# Substitutions in a minibinder against DnaJ

The target was the chaperone protein DnaJ from Eubacteriales.

Target sequence: MDPYKVLGVSENASTEEIKRAYKNILNEYSRDGKPFSSRPLAEDVLNDANMAYDLLLNGGIYKEIRSYIDNNNISIAESKLNLLDLQNSAEWNYLMGFVYFKKGWFDQGIQHILKSTDLDPDNEEYLDTLDTLRKRSNEIANYYKKTNQNTPPQSGMNLCGGGGNPSGGSSGMC

Starting binder sequence: KKSSRRDELVEELRKVFRKLARIFLSLLRFLSGSSVSAEAVSFDDIFRAASSNPEAYEAFEAFRRSFGSKLMRAYKERRRR

Structure prediction before any mutation:
């Protein structure tokens, strides 16, 4: 998607020009019973405009947040995401998903990643993350199946696995 | 197959997470005895129930940190491409 083309603005458009163009699209396609409501796929037009607006207004901030996440600065990333509070943004939800996963909140992390794929279902990066989640989770599930079958007396062992644990099922072995 | 990739991944992920949650619930019951009243259906419920058993809590916290770090590493590797 070319966000400048979607909003009908020049690549040198000011923030105010971008906001005006976005507002005009909202007025054109979300009015009650007007001639423009008969256009096919009005919801798709509005969804494209919302994503284009998000990219143009917040793309730089999202790149900054991604850098914080890459460098394990999760508190800063979370603070900036909460200030944006863009719950209908695919990218916002995607980055919130990683924040929740890093904090260990699996259910919230999964819900945010799923929402990002619902808002932008053709985004290959988001889908690759779902596939990574599936693969990693399946590997862990298979590991615990094998461990439970082969070492049932190890109560209190760590959840990380390791064939050939030291004598006594040392808790330091994962 | 085209846009159905998302729907397939969501369904498969739900199945795997349900399986993994059942494994963690079984481990919690083993460590805590039969006192766990679990119709727990999510990781957060299971981890919350584990808070009363220090051994289970420690193990689940170590898993949570390790899983998050591995997910982040895989994400960073994809971005380089």
């Amino acid at each position: 998607m070319d966000p400048y083309k979607v909003l009908g603005v020049s690549e040198n458009a000011s923030t105010e020009e971008i906001k005006r163009a976005y507002k005009n699209i909202l007025n054109e396609y979300s009015r009650d019973g007007k001639p423009f409501s008969s256009r096919p796929l009005a919801e798709d037009v509005l969804n494209d405009a919302n994503m284009a607006y998000d990219l143009l207004l917040n793309g730089g901030i999202y790149k900054e947040i991604r850098s914080y996440i890459d460098n394990n600065n999760i508190s800063i990333a979370e603070s900036k995401l909460n200030l944006l509070d863009l719950q209908n943004s695919a990218e916002w939800n995607y980055l919130m998903g990683f924040v929740y996963f890093k904090k260990g909140w699996f259910d919230q992390g999964i819900q945010h990643i799923l929402k990002s794929t619902d808002l932008d279902p053709d985004n290959e990066e988001y889908l690759d993350t779902l596939d990574t989640l599936r693969k990693r989770s399946n590997e862990i599930a298979n590991y615990y199946k094998k461990t439970n079958q082969n070492t049932p007396p190890q109560s209190g062992m760590n959840l990380c696995g390791g064939g050939g644990n030291p004598s006594g099922g040392s808790s330091g072995m994962c | 197959k085209k846009s159905s990739r998302r729907d397939e991944l969501v369904e498969e992920l739900r199945k795997v997470f349900r399986k993994l949650a059942r494994i963690f619930l079984s481990l919690l019951r083993f460590l805590s005895g039969s006192s766990v009243s679990a119709e727990a259906v999510s990781f957060d419920d299971i981890f919350r129930a584990a808070s009363s058993n220090p051994e289970a809590y420690e193990a689940f916290e170590a898993f949570r940190r390790s899983f998050g770090s591995k997910l982040m590493r895989a994400y960073k590797e994809r971005r380089r491409r």

All structures and outcomes were computational predictions, and none was confirmed by experiment.

## Step 1: K19R

K19, in the binder's first helix, lay against target A141. With K19R, predicted association was on par with the starting design, which remained the working design. The arginine hydrogen-bonded to target N138, apparently trading one modest contact for another.

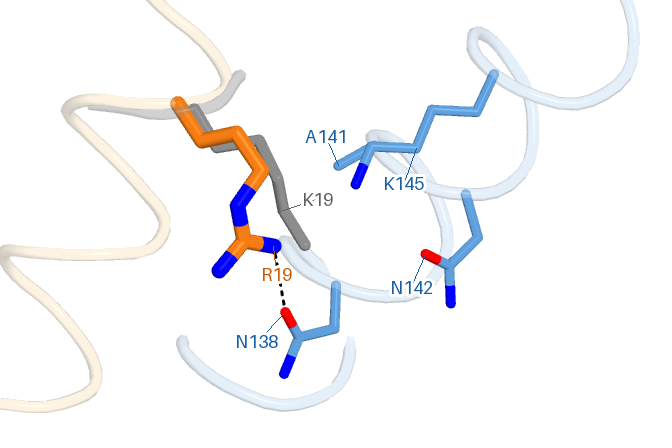
K19R near target N138 and A141, with the old side chain gray, the new one orange and target residues blue. Here and below, any dashes link polar atoms that lie close in one sampled model; the text goes by what most predictions agree on, which may be fewer bonds.

## Step 2: F43A

F43, in the binder's second helix, rested on target F106 and made a backbone hydrogen bond to target D107. F43A made the binder less sticky in the prediction and was dropped. No reliable pose emerged. Alanine probably could not replace the ring's hydrophobic contact.

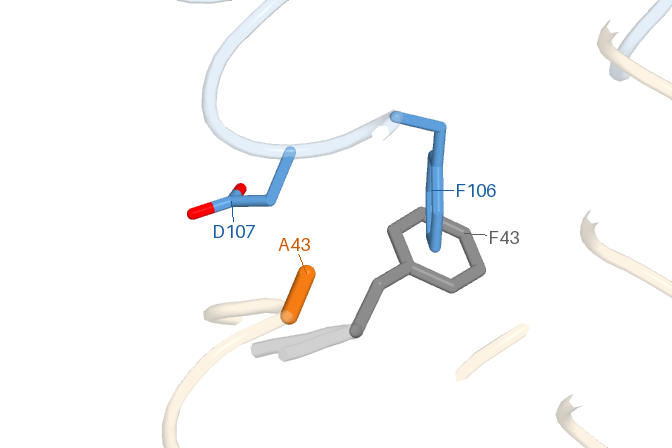
F43A beside target F106 and D107.

## Step 3: L13R + L71M

Binder L13 (first helix) touched target L133 and R134, while binder L71 (third helix) met target F98, F101 and L133. The pair sharply reduced predicted binding and was discarded. The complex could not be modelled with confidence. A charge near target L133 and R134 may have been costly, but neither substitution was tested alone.

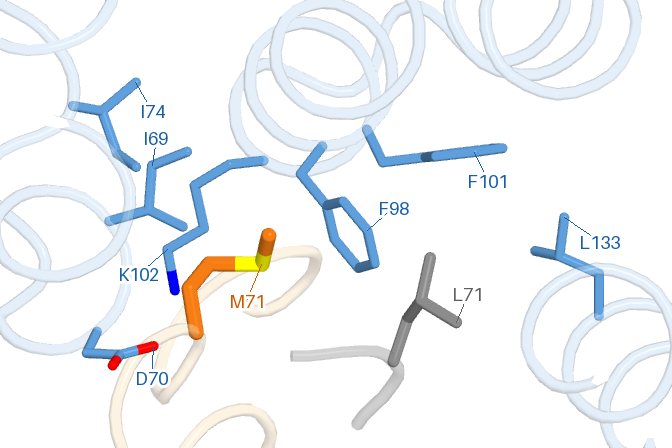
L71M, superposed on the earlier design's pose, near target F98, F101 and L133.

## Step 4: L27M + F67Y

Binder L27 (first helix) had no stable target contact, whereas F67 (third helix) sat among target F101, F106, L133, R136 and I140. Predicted association matched that of the working design, which was retained. M27 grazed target Y144. Y67 kept the ring's contacts and hydrogen-bonded to target S137 and the L133 backbone, bonds that may only have repaid the cost of burying a hydroxyl.

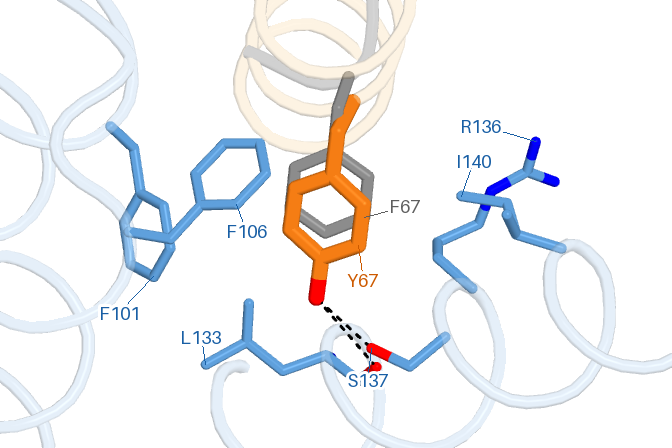
F67Y among target F101, F106, L133 and S137.

## Step 5: F30R + F67I

Binder F30 (first helix) only brushed target P152, and F67 occupied the largely hydrophobic site between target F101 and I140. The pair made the binder far stickier in the model and was carried forward.

R30 barely reached target N148. I67 contacted target F106, L133, R136, S137 and I140, and binder F17 gained target L133, although binder L71 and M72 lost target F98. The smaller isoleucine may have let the helices settle better, or arginine may have suited an exposed edge; the credit could not be divided.

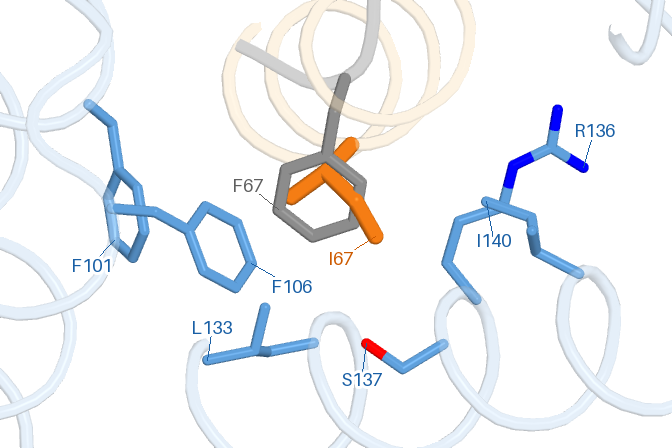
F67I among target F106, L133, R136 and I140.

## Step 6: I23F + L31R

In the binder's first helix, I23 touched target A141 and Y144, while L31 had no lasting target partner. The pair reduced predicted binding and was not kept. F23 retained target Y144 but exchanged A141 for Q149, and R31 stayed off the target. The ring may have been too bulky beside target A141, though L31R could also have been responsible.

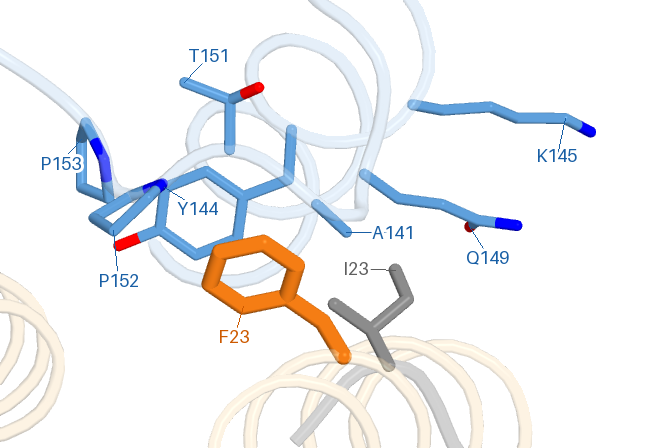
I23F near target A141, Y144 and Q149.

## Step 7: R6Y

R6, early in the binder's first helix, hydrogen-bonded to target T117 and the L114 backbone and lay along target D118 and L127. With R6Y, predicted association was disfavored, so arginine stayed. Tyrosine hydrogen-bonded to target T117 and D118 but lost the backbone bond. Arginine's reach and positive charge probably suited this acidic neighborhood better.

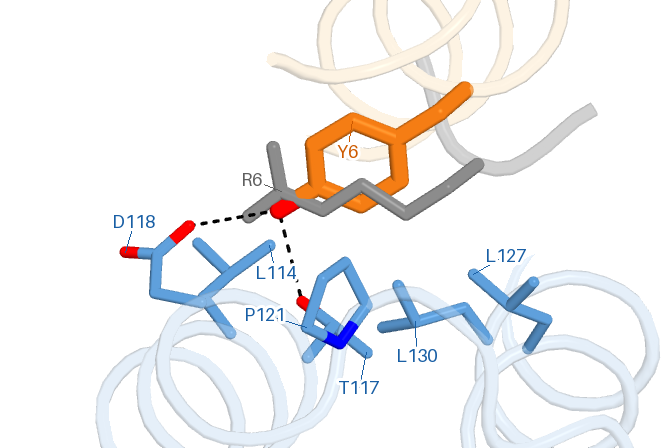
R6Y near target L114, T117, D118 and L127.

## Step 8: L13M + S42R

Binder L13 contacted target L133 and R134, and S42, in a binder loop, hydrogen-bonded to target D107. The pair left the binder no more or less sticky in the prediction and was not adopted. M13 touched target L114, L130 and R134, while R42 only skimmed target D107. Methionine seemingly preserved the hydrophobic fit, and the serine's bond appeared dispensable, unless opposing effects cancelled.

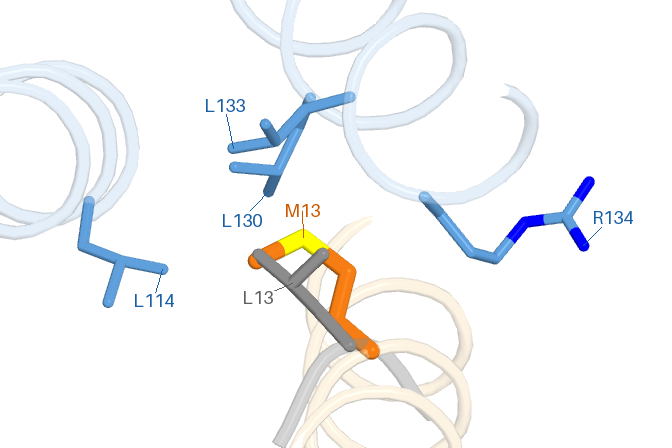
L13M among target L114, L130, L133 and R134.

## Step 9: L31H

Binder L31 made no consistent contact with the target. L31H lowered predicted binding and was dropped. Histidine made none either, but binder F17 lost target F106, and hydrogen bonds from the third helix to target G104 and R136 disappeared. Direct contacts did not explain the result; leucine may have supported the binder's own fold.

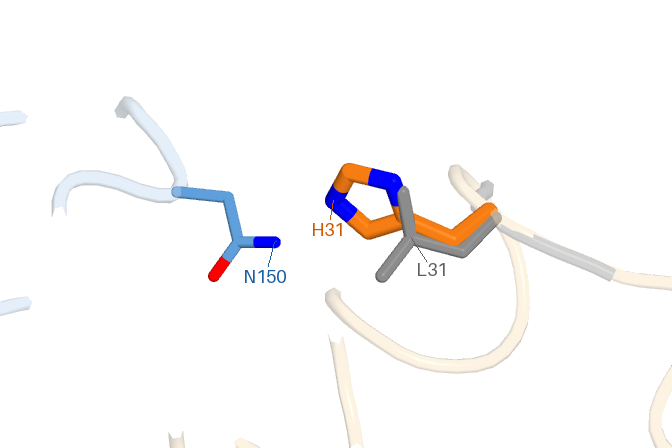
L31H with target N150.

## Step 10: L31V + L71I

Binder L31 lay off the interface, while L71 now touched target F101, T132 and L133. Predicted association was disfavored relative to the working design, and both leucines stayed. V31 remained off the target, I71 exchanged target T132 for F98, and binder E12 lost its salt bridge to target R134. Both new residues were beta-branched and may have suited their helices less well.

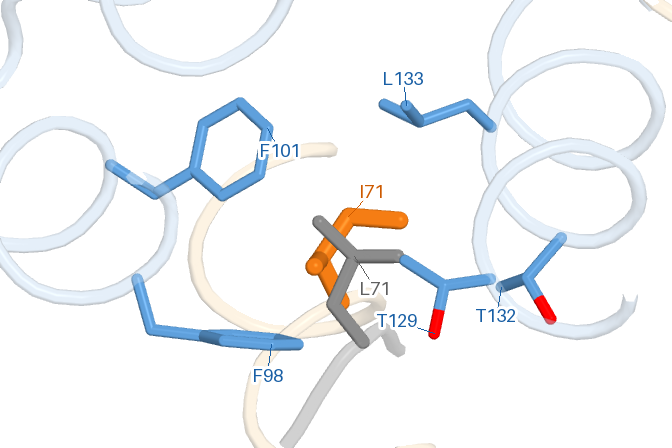
L71I among target F98, F101, T132 and L133.

## Step 11: L71S

Binder L71 covered the hydrophobic patch at target F101 and L133. L71S rendered the binder less sticky in the model and was discarded. Serine made only marginal contact with target T132, and binder R78 lost its hydrogen bond to target T129. A small polar side chain probably left the patch unfilled.

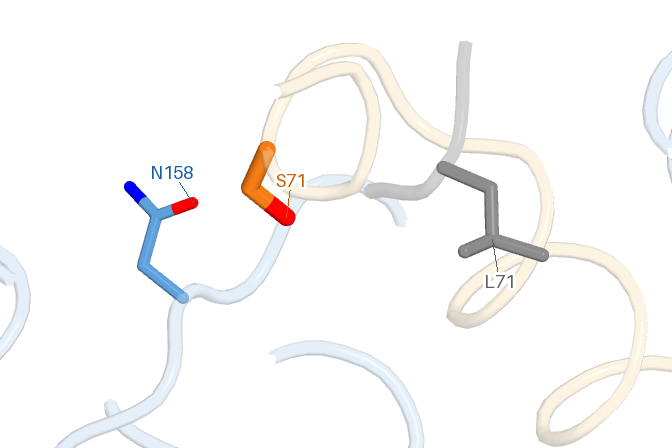
L71S, with the old binder superposed on the new pose and target N158 drawn.

## Step 12: S3M + D44Y

S3, near the binder's N-terminus, had no regular target partner. Binder D44 (second helix) hydrogen-bonded to the target F106 backbone and, through its own backbone, to target D107, despite the like charges. The pair reduced predicted binding and was not kept. M3 found no partner, and Y44 scarcely met target D107. The lost hydrogen bonds plausibly outweighed any relief of repulsion, although D44Y was not tested alone.

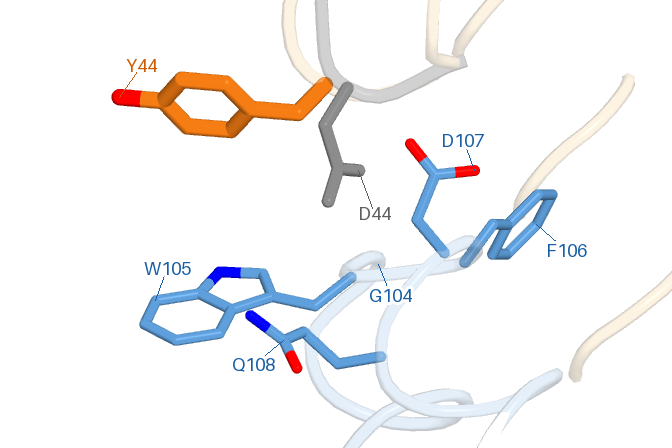
D44Y beside target W105, F106 and D107.

## Step 13: L20Q + K76P

Binder L20 (first helix) nestled against target S137, I140 and A141, and K76 (third helix) hydrogen-bonded to the target D70 backbone. Predicted association was strongly disfavored, and the pair was dropped. No dependable pose was obtained. Glutamine brought polarity to a mostly nonpolar site and proline could have distorted the third helix, so either might have been the cause.

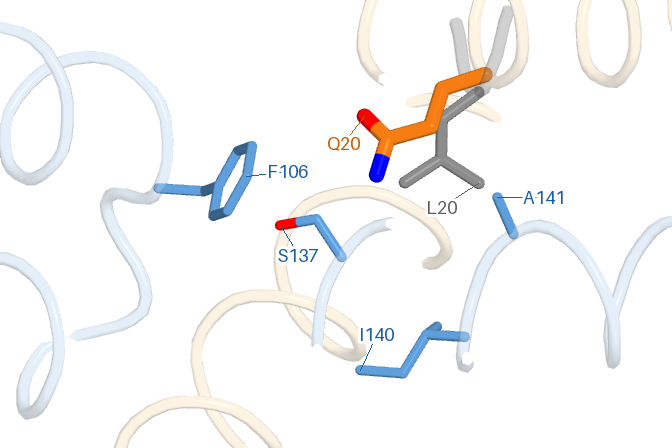
L20Q near target S137, I140 and A141.

## Step 14: L20P

Binder L20 met target S137, I140 and A141 from the middle of its helix. L20P alone made the binder far less sticky in the prediction and was discarded. The binder's placement was uncertain. Proline, which lacks a backbone hydrogen-bond donor, probably disrupted the helix while also removing leucine's contacts.

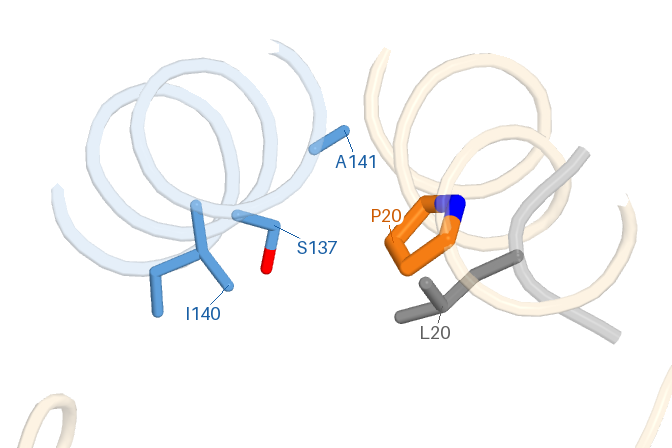
L20P near target S137, I140 and A141.

## Step 15: A59E + K70A

In the binder's third helix, A59 lightly touched target Y144 and P152, and K70 lay against target R136. The pair boosted predicted binding and entered the working design. E59 hydrogen-bonded to target Y144, while A70 kept the contact with target R136 without a positive charge. The new bond, reduced repulsion or both may have helped.

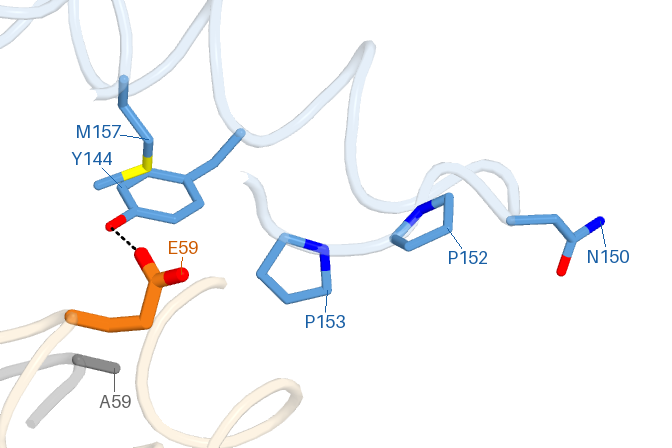
A59E near target Y144, P152 and P153.

## Step 16: Y75R

Y75, late in the binder's third helix, touched target R66, I69, D70 and F98 and hydrogen-bonded to the R66 backbone. With Y75R, predicted association was favored over the working design, and the substitution was kept. Arginine retained target F98 and formed salt bridges to target D70 and E125, while binder R78 gained one to target D128. These pairings probably outweighed repulsion from target R66.

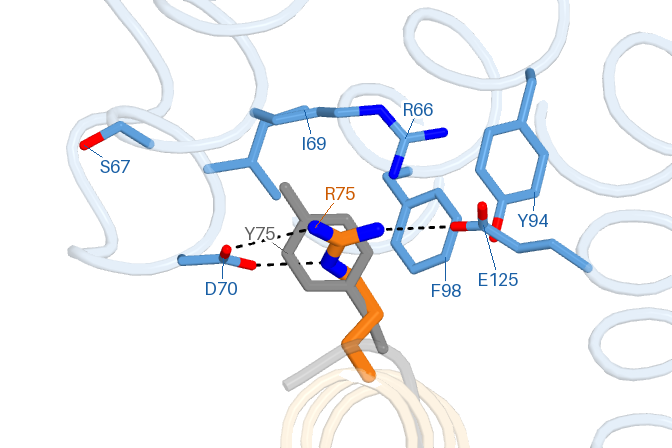
Y75R among target R66, D70, F98 and E125.

## Final design

The best design carried F30R + A59E + F67I + K70A + Y75R. It had a confidently modelled interface and was predicted to bind far better than the starting binder.

Final sequence: KKSSRRDELVEELRKVFRKLARIFLSLLRRLSGSSVSAEAVSFDDIFRAASSNPEAYEEFEAFRRSIGSALMRARKERRRR

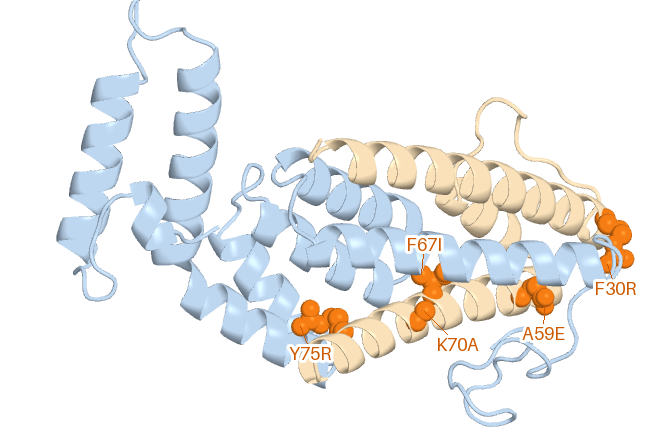
The final complex, with the target pale blue, the binder pale orange and side chains that differ from the start as orange spheres.

## What the predictions favored for this target

The predictions favored a hydrophobic center: binder L13, F17, L20 and I23 along the target helix bearing L133, I140 and Y144, F43 against target F106, and I67 and L71 near target F101. Position 13 appeared to accept methionine, and position 67 did not need an aromatic ring.

Around this center, they favored arginine at binder positions 6 and 75, facing acidic target residues. The best design also kept D44 hydrogen-bonded to the target backbone at F106, paired E59 with target Y144, and had uncharged A70 beside target R136 and arginine at peripheral position 30, although these were varied only in pairs.

The clearest changes to avoid were shrinking binder F43 or L71, placing proline at 20, and swapping R6 for tyrosine. Paired substitutions also cautioned against polar or charged side chains at binder positions 13 and 20 and a bulky ring at 23. Binder L31 was best left alone despite lying off the interface, since every variant that replaced it was predicted to bind less well.